Q: The target is a curlin associated repeat-containing protein from Reichenbachiella.

Target sequence: MQILRLVWLSFILLFFLGHSYAQENPQSLTVQELNAESLLLNEINQHGGNNSVYLNQFGSFDYQINQAGLSNSMQASQQGNGNTQMTQRGKDNQIYINTVGANTELQILQNGKDNNISHYSYYGTDNSTEYIQNGDNNNALYMNFGASNHNIGIQQKGNELNVSVISR

Starting nanobody: QVQLQESGGGLVQAGGSLRLSCAASGSISSLLMVGWYRQAPGKQRELVAVIVDGDLIYADSVKGRFTISRDNAKNTVYLQMDSLRPEDTAVYYCNAIKLKKKAIEYWGQGTQVTVSS

Predicted complex (target, then binder):
Amino acid sequence: MQILRLVWLSFILLFFLGHSYAQENPQSLTVQELNAESLLLNEINQHGGNNSVYLNQFGSFDYQINQAGLSNSMQASQQGNGNTQMTQRGKDNQIYINTVGANTELQILQNGKDNNISHYSYYGTDNSTEYIQNGDNNNALYMNFGASNHNIGIQQKGNELNVSVISR
Amino acid sequence: QVQLQESGGGLVQAGGSLRLSCAASGSISSLLMVGWYRQAPGKQRELVAVIVDGDLIYADSVKGRFTISRDNAKNTVYLQMDSLRPEDTAVYYCNAIKLKKKAIEYWGQGTQVTVSS
Repeated sequence: MQILRLVWLSFILLFFLGHSYAQENPQSLTVQELNAESLLLNEINQHGGNNSVYLNQFGSFDYQINQAGLSNSMQASQQGNGNTQMTQRGKDNQIYINTVGANTELQILQNGKDNNISHYSYYGTDNSTEYIQNGDNNNALYMNFGASNHNIGIQQKGNELNVSVISR
Repeated sequence: QVQLQESGGGLVQAGGSLRLSCAASGSISSLLMVGWYRQAPGKQRELVAVIVDGDLIYADSVKGRFTISRDNAKNTVYLQMDSLRPEDTAVYYCNAIKLKKKAIEYWGQGTQVTVSS
């Protein structure tokens, strides 16, 4: 029997033919579990308005997800196993994650406005990646194609900072 | 916006060859990454071969049998598939990533490759 366990978040989905629900913009959460041979423990907290989380997992991942503020967005598609911690504080921050691999460790903090992370990691094992964005309009791209046992930290403190890392 | 159109799929016997093409609606020379993924029924989509920042990257399962190339003048990416095996049967997708300030990802609709034993 597949067991899917969620730590629920309070969200209000208001569907009105009217004007009030557009101003309230409910937060959204979508979780897909396609292969869960193990019990997963997930913690997802959303505070503020119009924040969204989309998780599409295939395997066994532990999630710790915190959103605080307005219009922050997280989208993750992950295959294999690991631990993903993502925190957004502020407005219009975006995280996009696509990983395939074993023992994946991912930690993300966005603190500010209009920060963006795009993380692609394919076919590695025992990789650990940490992001810290403190400020506005910072952009980070990480691509990994098969490297294993990599530990990398990306820290952006300021505004309009752009970094791209491609590991092979 | 970049549009990707695959062609060249079909049915082939094991040991045979196929060449896939992916025509892009915009310049491929400005793309950070372009290449091929595949997905068999009931399986996860997997990387096959990509060109990223000028480097060629292949999945281990296809090294030595598949060759990726591109023609910037024709805005086309090719996948030459030799020594095909039944386990290569899948829908093959063209994929591209354009990097401005943030990465923007594009996918084609896929082309079926079937390798009979």

A: Every structure and outcome here is computed rather than measured.

Q: Numbering each chain sequentially, the binder's CDR2 residue D55 forms a salt bridge with target R168. Would D55F strengthen the grip?

A: No, predicted binding stays roughly where it was. F55 still lies against R168, so ring contact may offset the lost charge pairing. The starting design remains the parent, meaning the best so far.

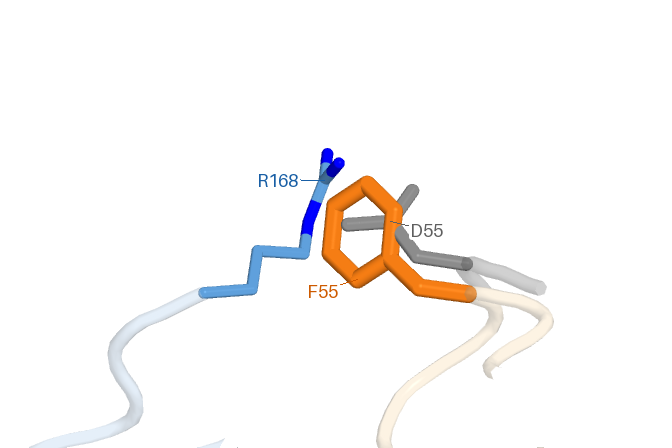
D55F beside target R168, with the old side chain gray, the new one orange and target residues blue. Here and below, any dashes link polar atoms that lie close in one sampled model; the description keeps to bonds found in a majority of the models.

Q: In CDR1, L32 rests on target M143. True or false: L32E would outperform the parent.

A: False, it is predicted to underperform badly, and no reliable pose emerges. A charge is probably costly against this nonpolar patch.

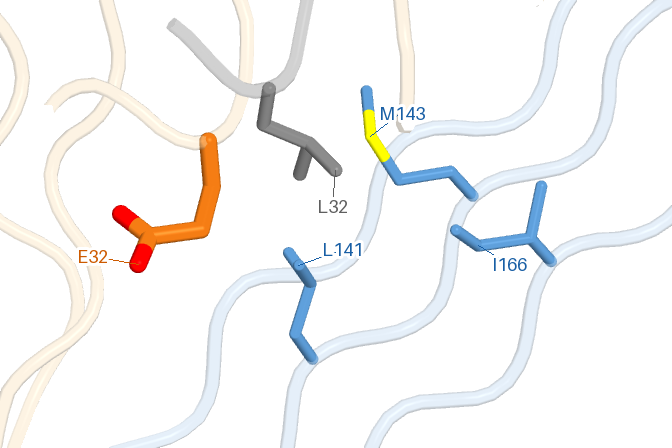
L32E with target L141, M143 and I166.

Q: CDR3's I97 touches target Y120 and M143. If the parent acquires I97F, which way does binding move?

A: Sharply downward, most likely. The binder can't be placed with confidence, so crowding by the larger ring is only a guess.

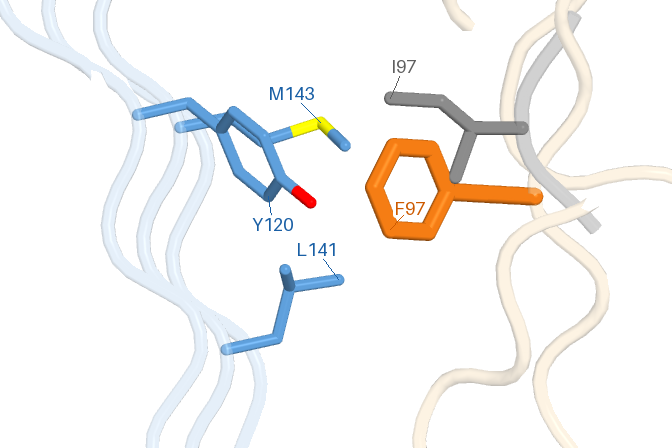
I97F with target Y120, L141 and M143.

Q: V52 in CDR2 touches target F145, and its backbone hydrogen-bonds to target R168. Would you keep V52F or drop it?

A: Drop it; predicted binding suffers. The pose is uncertain, but the site may suit a compact side chain.

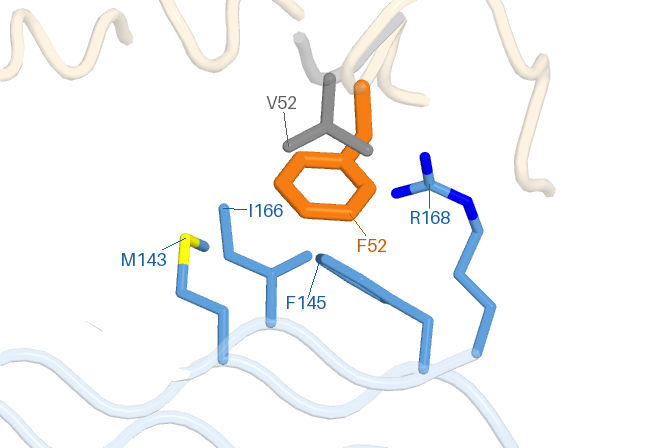
V52F with target M143, F145, I166 and R168.

Q: K102 in CDR3 lies against target N116. Would K102F tighten the hold?

A: No, it greatly weakens the modelled hold, leaving no trustworthy pose. Flexible, charged lysine plausibly suits this polar area better than a rigid hydrophobic ring.

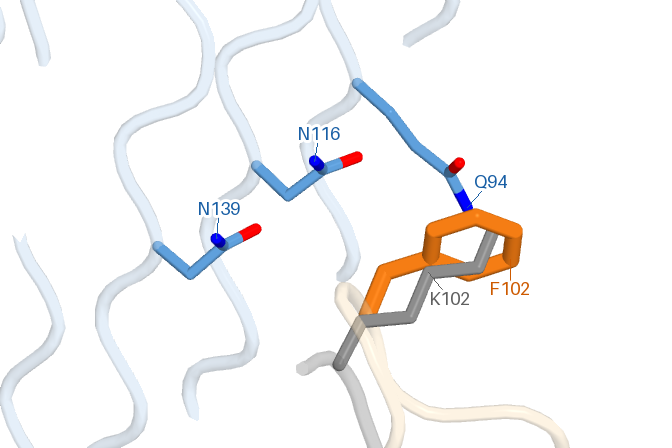
K102F with target Q94, N116 and N139.

Q: CDR2's I57 contacts target F145. True or false: I57F would beat the parent.

A: True, it is predicted to bind better and becomes the parent. F57 reaches target Y123 and G146 as well as F145, suggesting that a broad ring covers this aromatic patch more fully. Binder Q44 and A59 also gain contacts with target L34 and Y123, respectively.

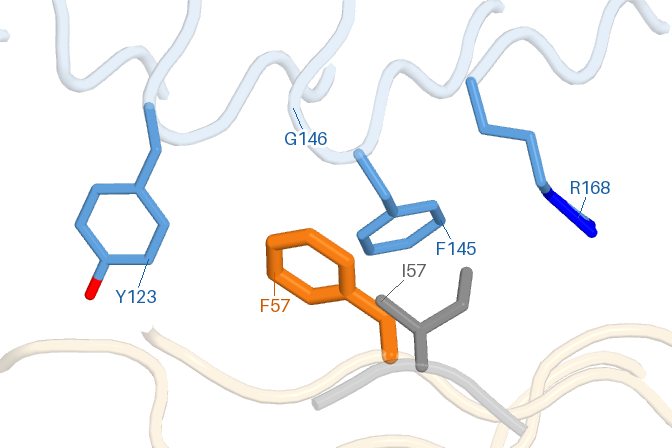
I57F with target Y123, F145, G146 and R168.

Q: Suppose this parent takes I97Y, replacing the isoleucine that started against target Y120 and M143. Where does binding go?

A: Far downward in the prediction, with no dependable pose. Both aromatic replacements fare badly, which suggests that ring bulk is the trouble, with or without a hydroxyl.

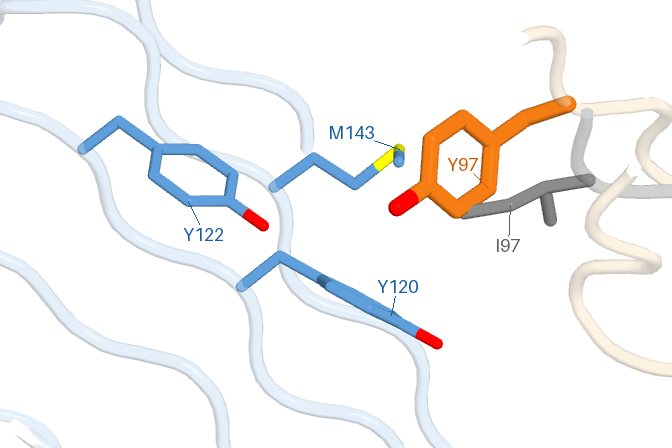
I97Y with target Y120, Y122 and M143.

Q: Binder D55 still pairs with target R168. Keep or drop D55A?

A: Either way; computed binding hardly shifts, so the parent stays. A55 touches R168 without the salt bridge, and binder Q44 leaves target L34. The bridge seems to add little, perhaps because water competes for both charges.

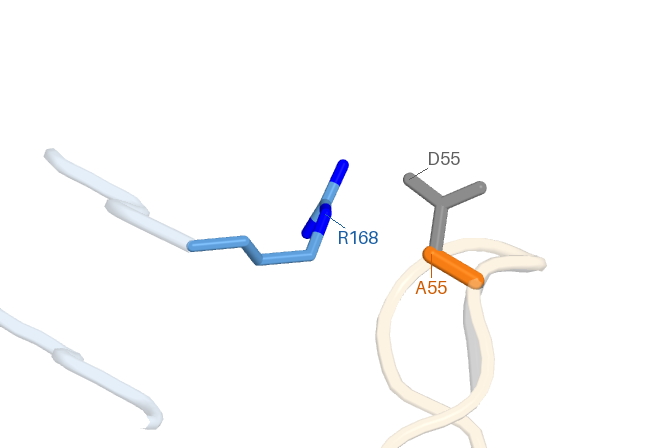
D55A beside target R168.

Q: Binder V52 now sits against target F145 and I166. Would V52W strengthen the grip?

A: No, it weakens the predicted grip. W52 retains both contacts and adds target R168, while binder K101 gains a backbone hydrogen bond to target N139. However, binder L32 and Q44 lose target M143 and L34, respectively. The large ring may shift the binder at the expense of packing elsewhere.

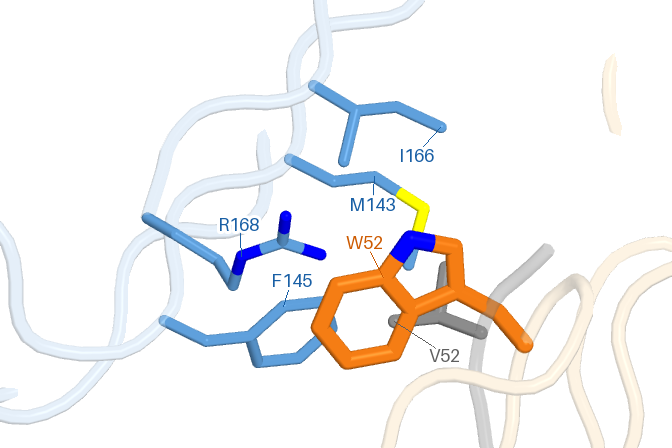
V52W with target M143, F145, I166 and R168.

Q: True or false: D55F, removing the salt bridge to target R168, would outperform the parent that carries F57.

A: True, predicted binding improves, and F55 is carried forward. It contacts target F145 and I166 as well as R168, though binder Q44 loses target L34. This mutation only tied in the first round, and the two parents differ by I57F alone, so F57 probably helps seat the second ring on the hydrophobic patch.

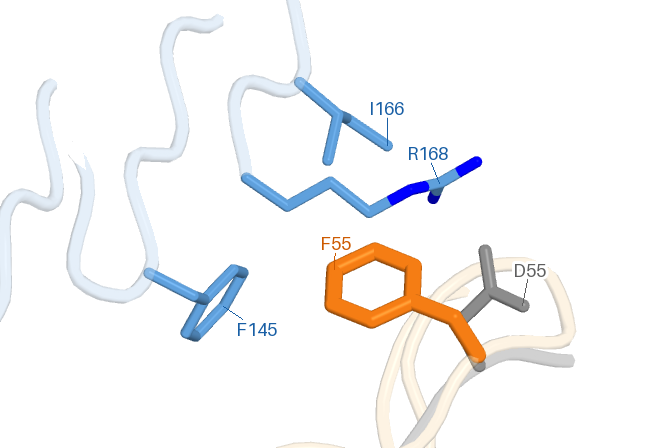
D55F with target F145, I166 and R168.

Q: If F55N replaces that ring on target F145, I166 and R168, which direction does binding take?

A: Downward, most likely. N55 keeps only R168. Like aspartate and alanine, it misses the two hydrophobic partners, supporting the idea that they account for phenylalanine's advantage.

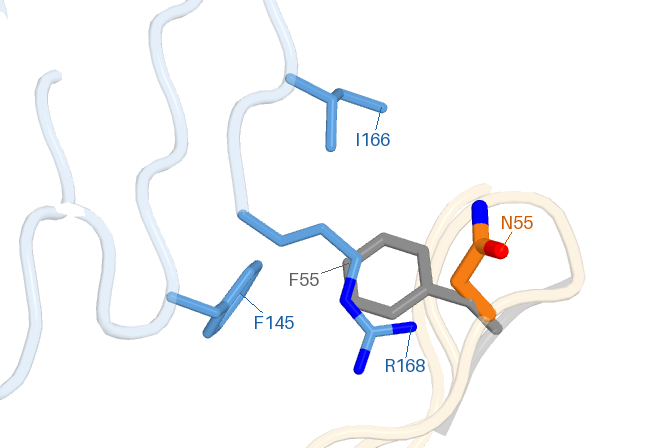
F55N with target F145, I166 and R168.

Q: With F55 and F57 in place, binder V52 touches target F145. Would you keep V52F here?

A: Drop it; modelled binding suffers heavily. F52 trades F145 for target I166, and binder L32 comes off target M143, as it does with V52W. Every aromatic tried at 52 does worse than valine, pointing to limited room.

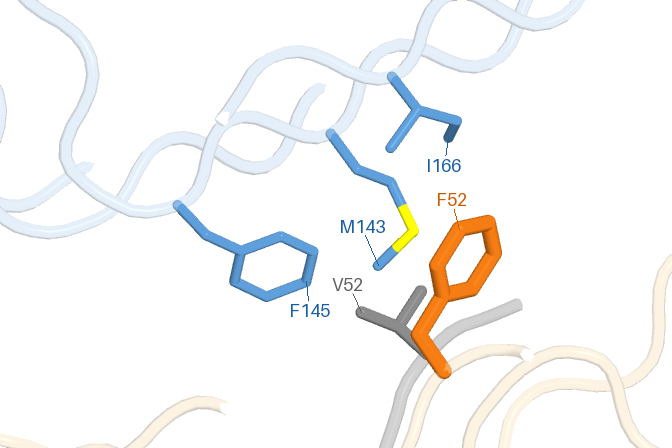
V52F with target M143, F145 and I166.

Q: CDR3's L99 leans on target L141. Would L99Y make the binder hold more tightly?

A: Yes, it strengthens predicted binding and joins the parent. Y99 stays on L141, which binder L32 now reaches too. Binder K101 meets target N139, and binder A103 makes a backbone hydrogen bond to target S118. K101 gives up its salt bridge to target E160, and binder A59 leaves target Y123. The benefit may come from the loop settling better against the target's strands.

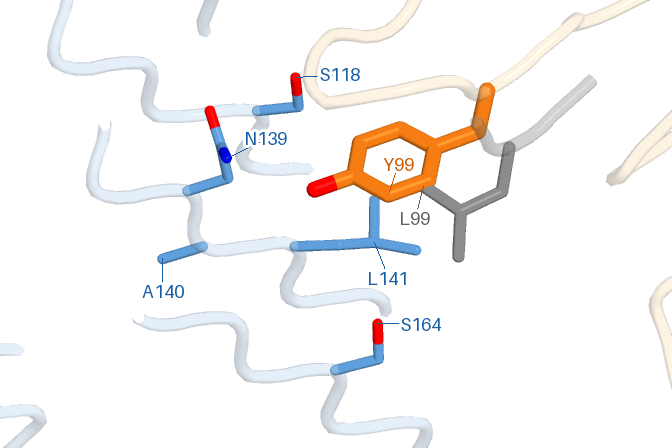
L99Y with target S118, N139, A140, L141 and S164.

Q: True or false: Y99H, changing the ring that rests on target L141, would outdo this parent.

A: False, it is expected to fall far short. H99 still touches L141, but binder K101 loses target N139, while binder A59 regains target Y123. A smaller, more polar ring may cover leucine poorly, though the contacts hardly explain so large a drop.

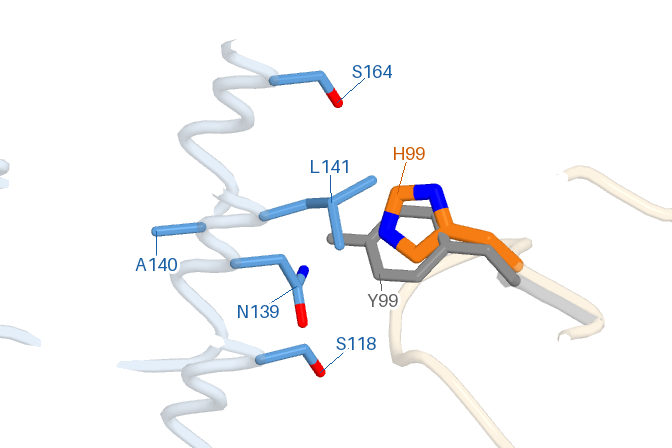
Y99H with target S118, N139, A140, L141 and S164.

Q: E105 in CDR3 hydrogen-bonds to target Y96 and Y120 and lies against Y96. Which way would E105K move binding?

A: Steeply downward, by prediction. K105 touches both tyrosines but hydrogen-bonds to neither, and binder A59 returns to target Y123. Lysine's side chain cannot accept hydrogen bonds from their hydroxyls, which probably matters more than staying in contact.

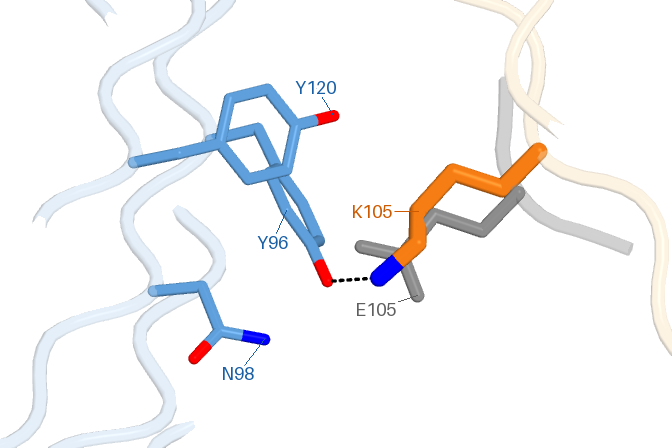
E105K with target Y96, N98 and Y120.

Q: E105T puts a short, neutral side chain in place of the glutamate bonded to those tyrosines. Keep it or drop it?

A: Drop it; computed binding declines, though less than with lysine. T105 only grazes target Y120, while binder A59 again meets target Y123. Threonine seems too short to bridge the tyrosines.

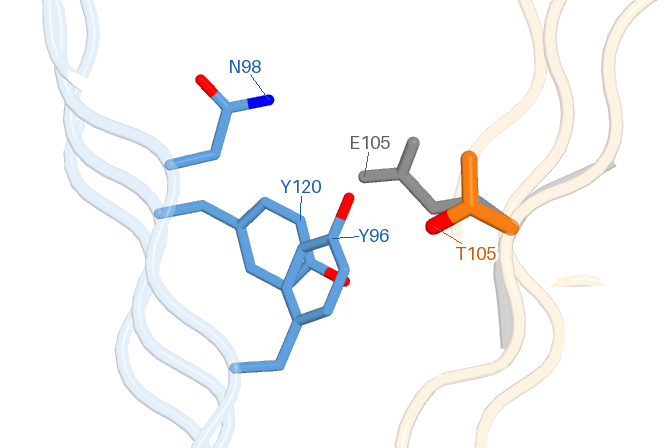
E105T with target Y96, N98 and Y120.

Q: Which design comes out best overall?

A: The one carrying I57F, D55F and L99Y. It is predicted to bind far better than the start, with a confidently modelled interface.

Final sequence: QVQLQESGGGLVQAGGSLRLSCAASGSISSLLMVGWYRQAPGKQRELVAVIVDGFLFYADSVKGRFTISRDNAKNTVYLQMDSLRPEDTAVYYCNAIKYKKKAIEYWGQGTQVTVSS

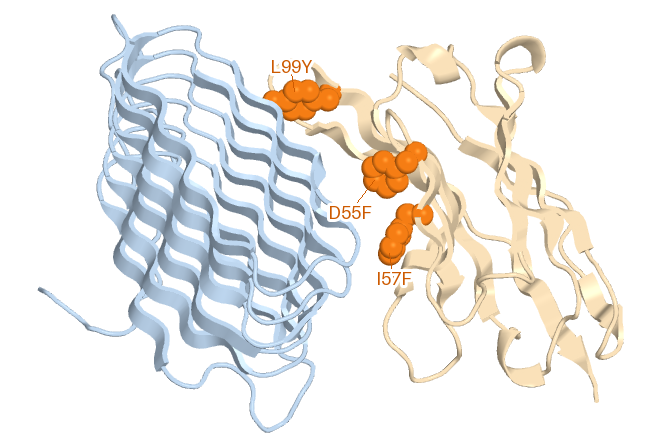
The whole final complex, target pale blue and binder pale orange, with the side chains from D55F, I57F and L99Y as orange spheres.

Q: What does this target want from a binder?

A: The predictions favor hydrophobic cover across its strands, with particular polar partners alongside. In CDR2, that means phenylalanine at 57 over target Y123, F145 and G146 and, once that is present, another at 55 over target F145, I166 and R168. In CDR3, they favor tyrosine at 99 on target L141, lysine at 102 by target Q94 and N116, and glutamate at 105 bonding to target Y96 and Y120.

Aliphatic side chains fare best at binder 32, 52 and 97, which between them cover target Y120, L141, M143, F145 and I166. Framework Y37 and L47 also engage target Y122, though no round tests them.

The predictions argue against aromatic bulk at binder 52 or 97, a negative charge at 32, phenylalanine at 102, histidine at 99, and lysine or threonine at 105. Preserving the salt bridge at 55 appears to matter less than reaching the hydrophobic surface beside it.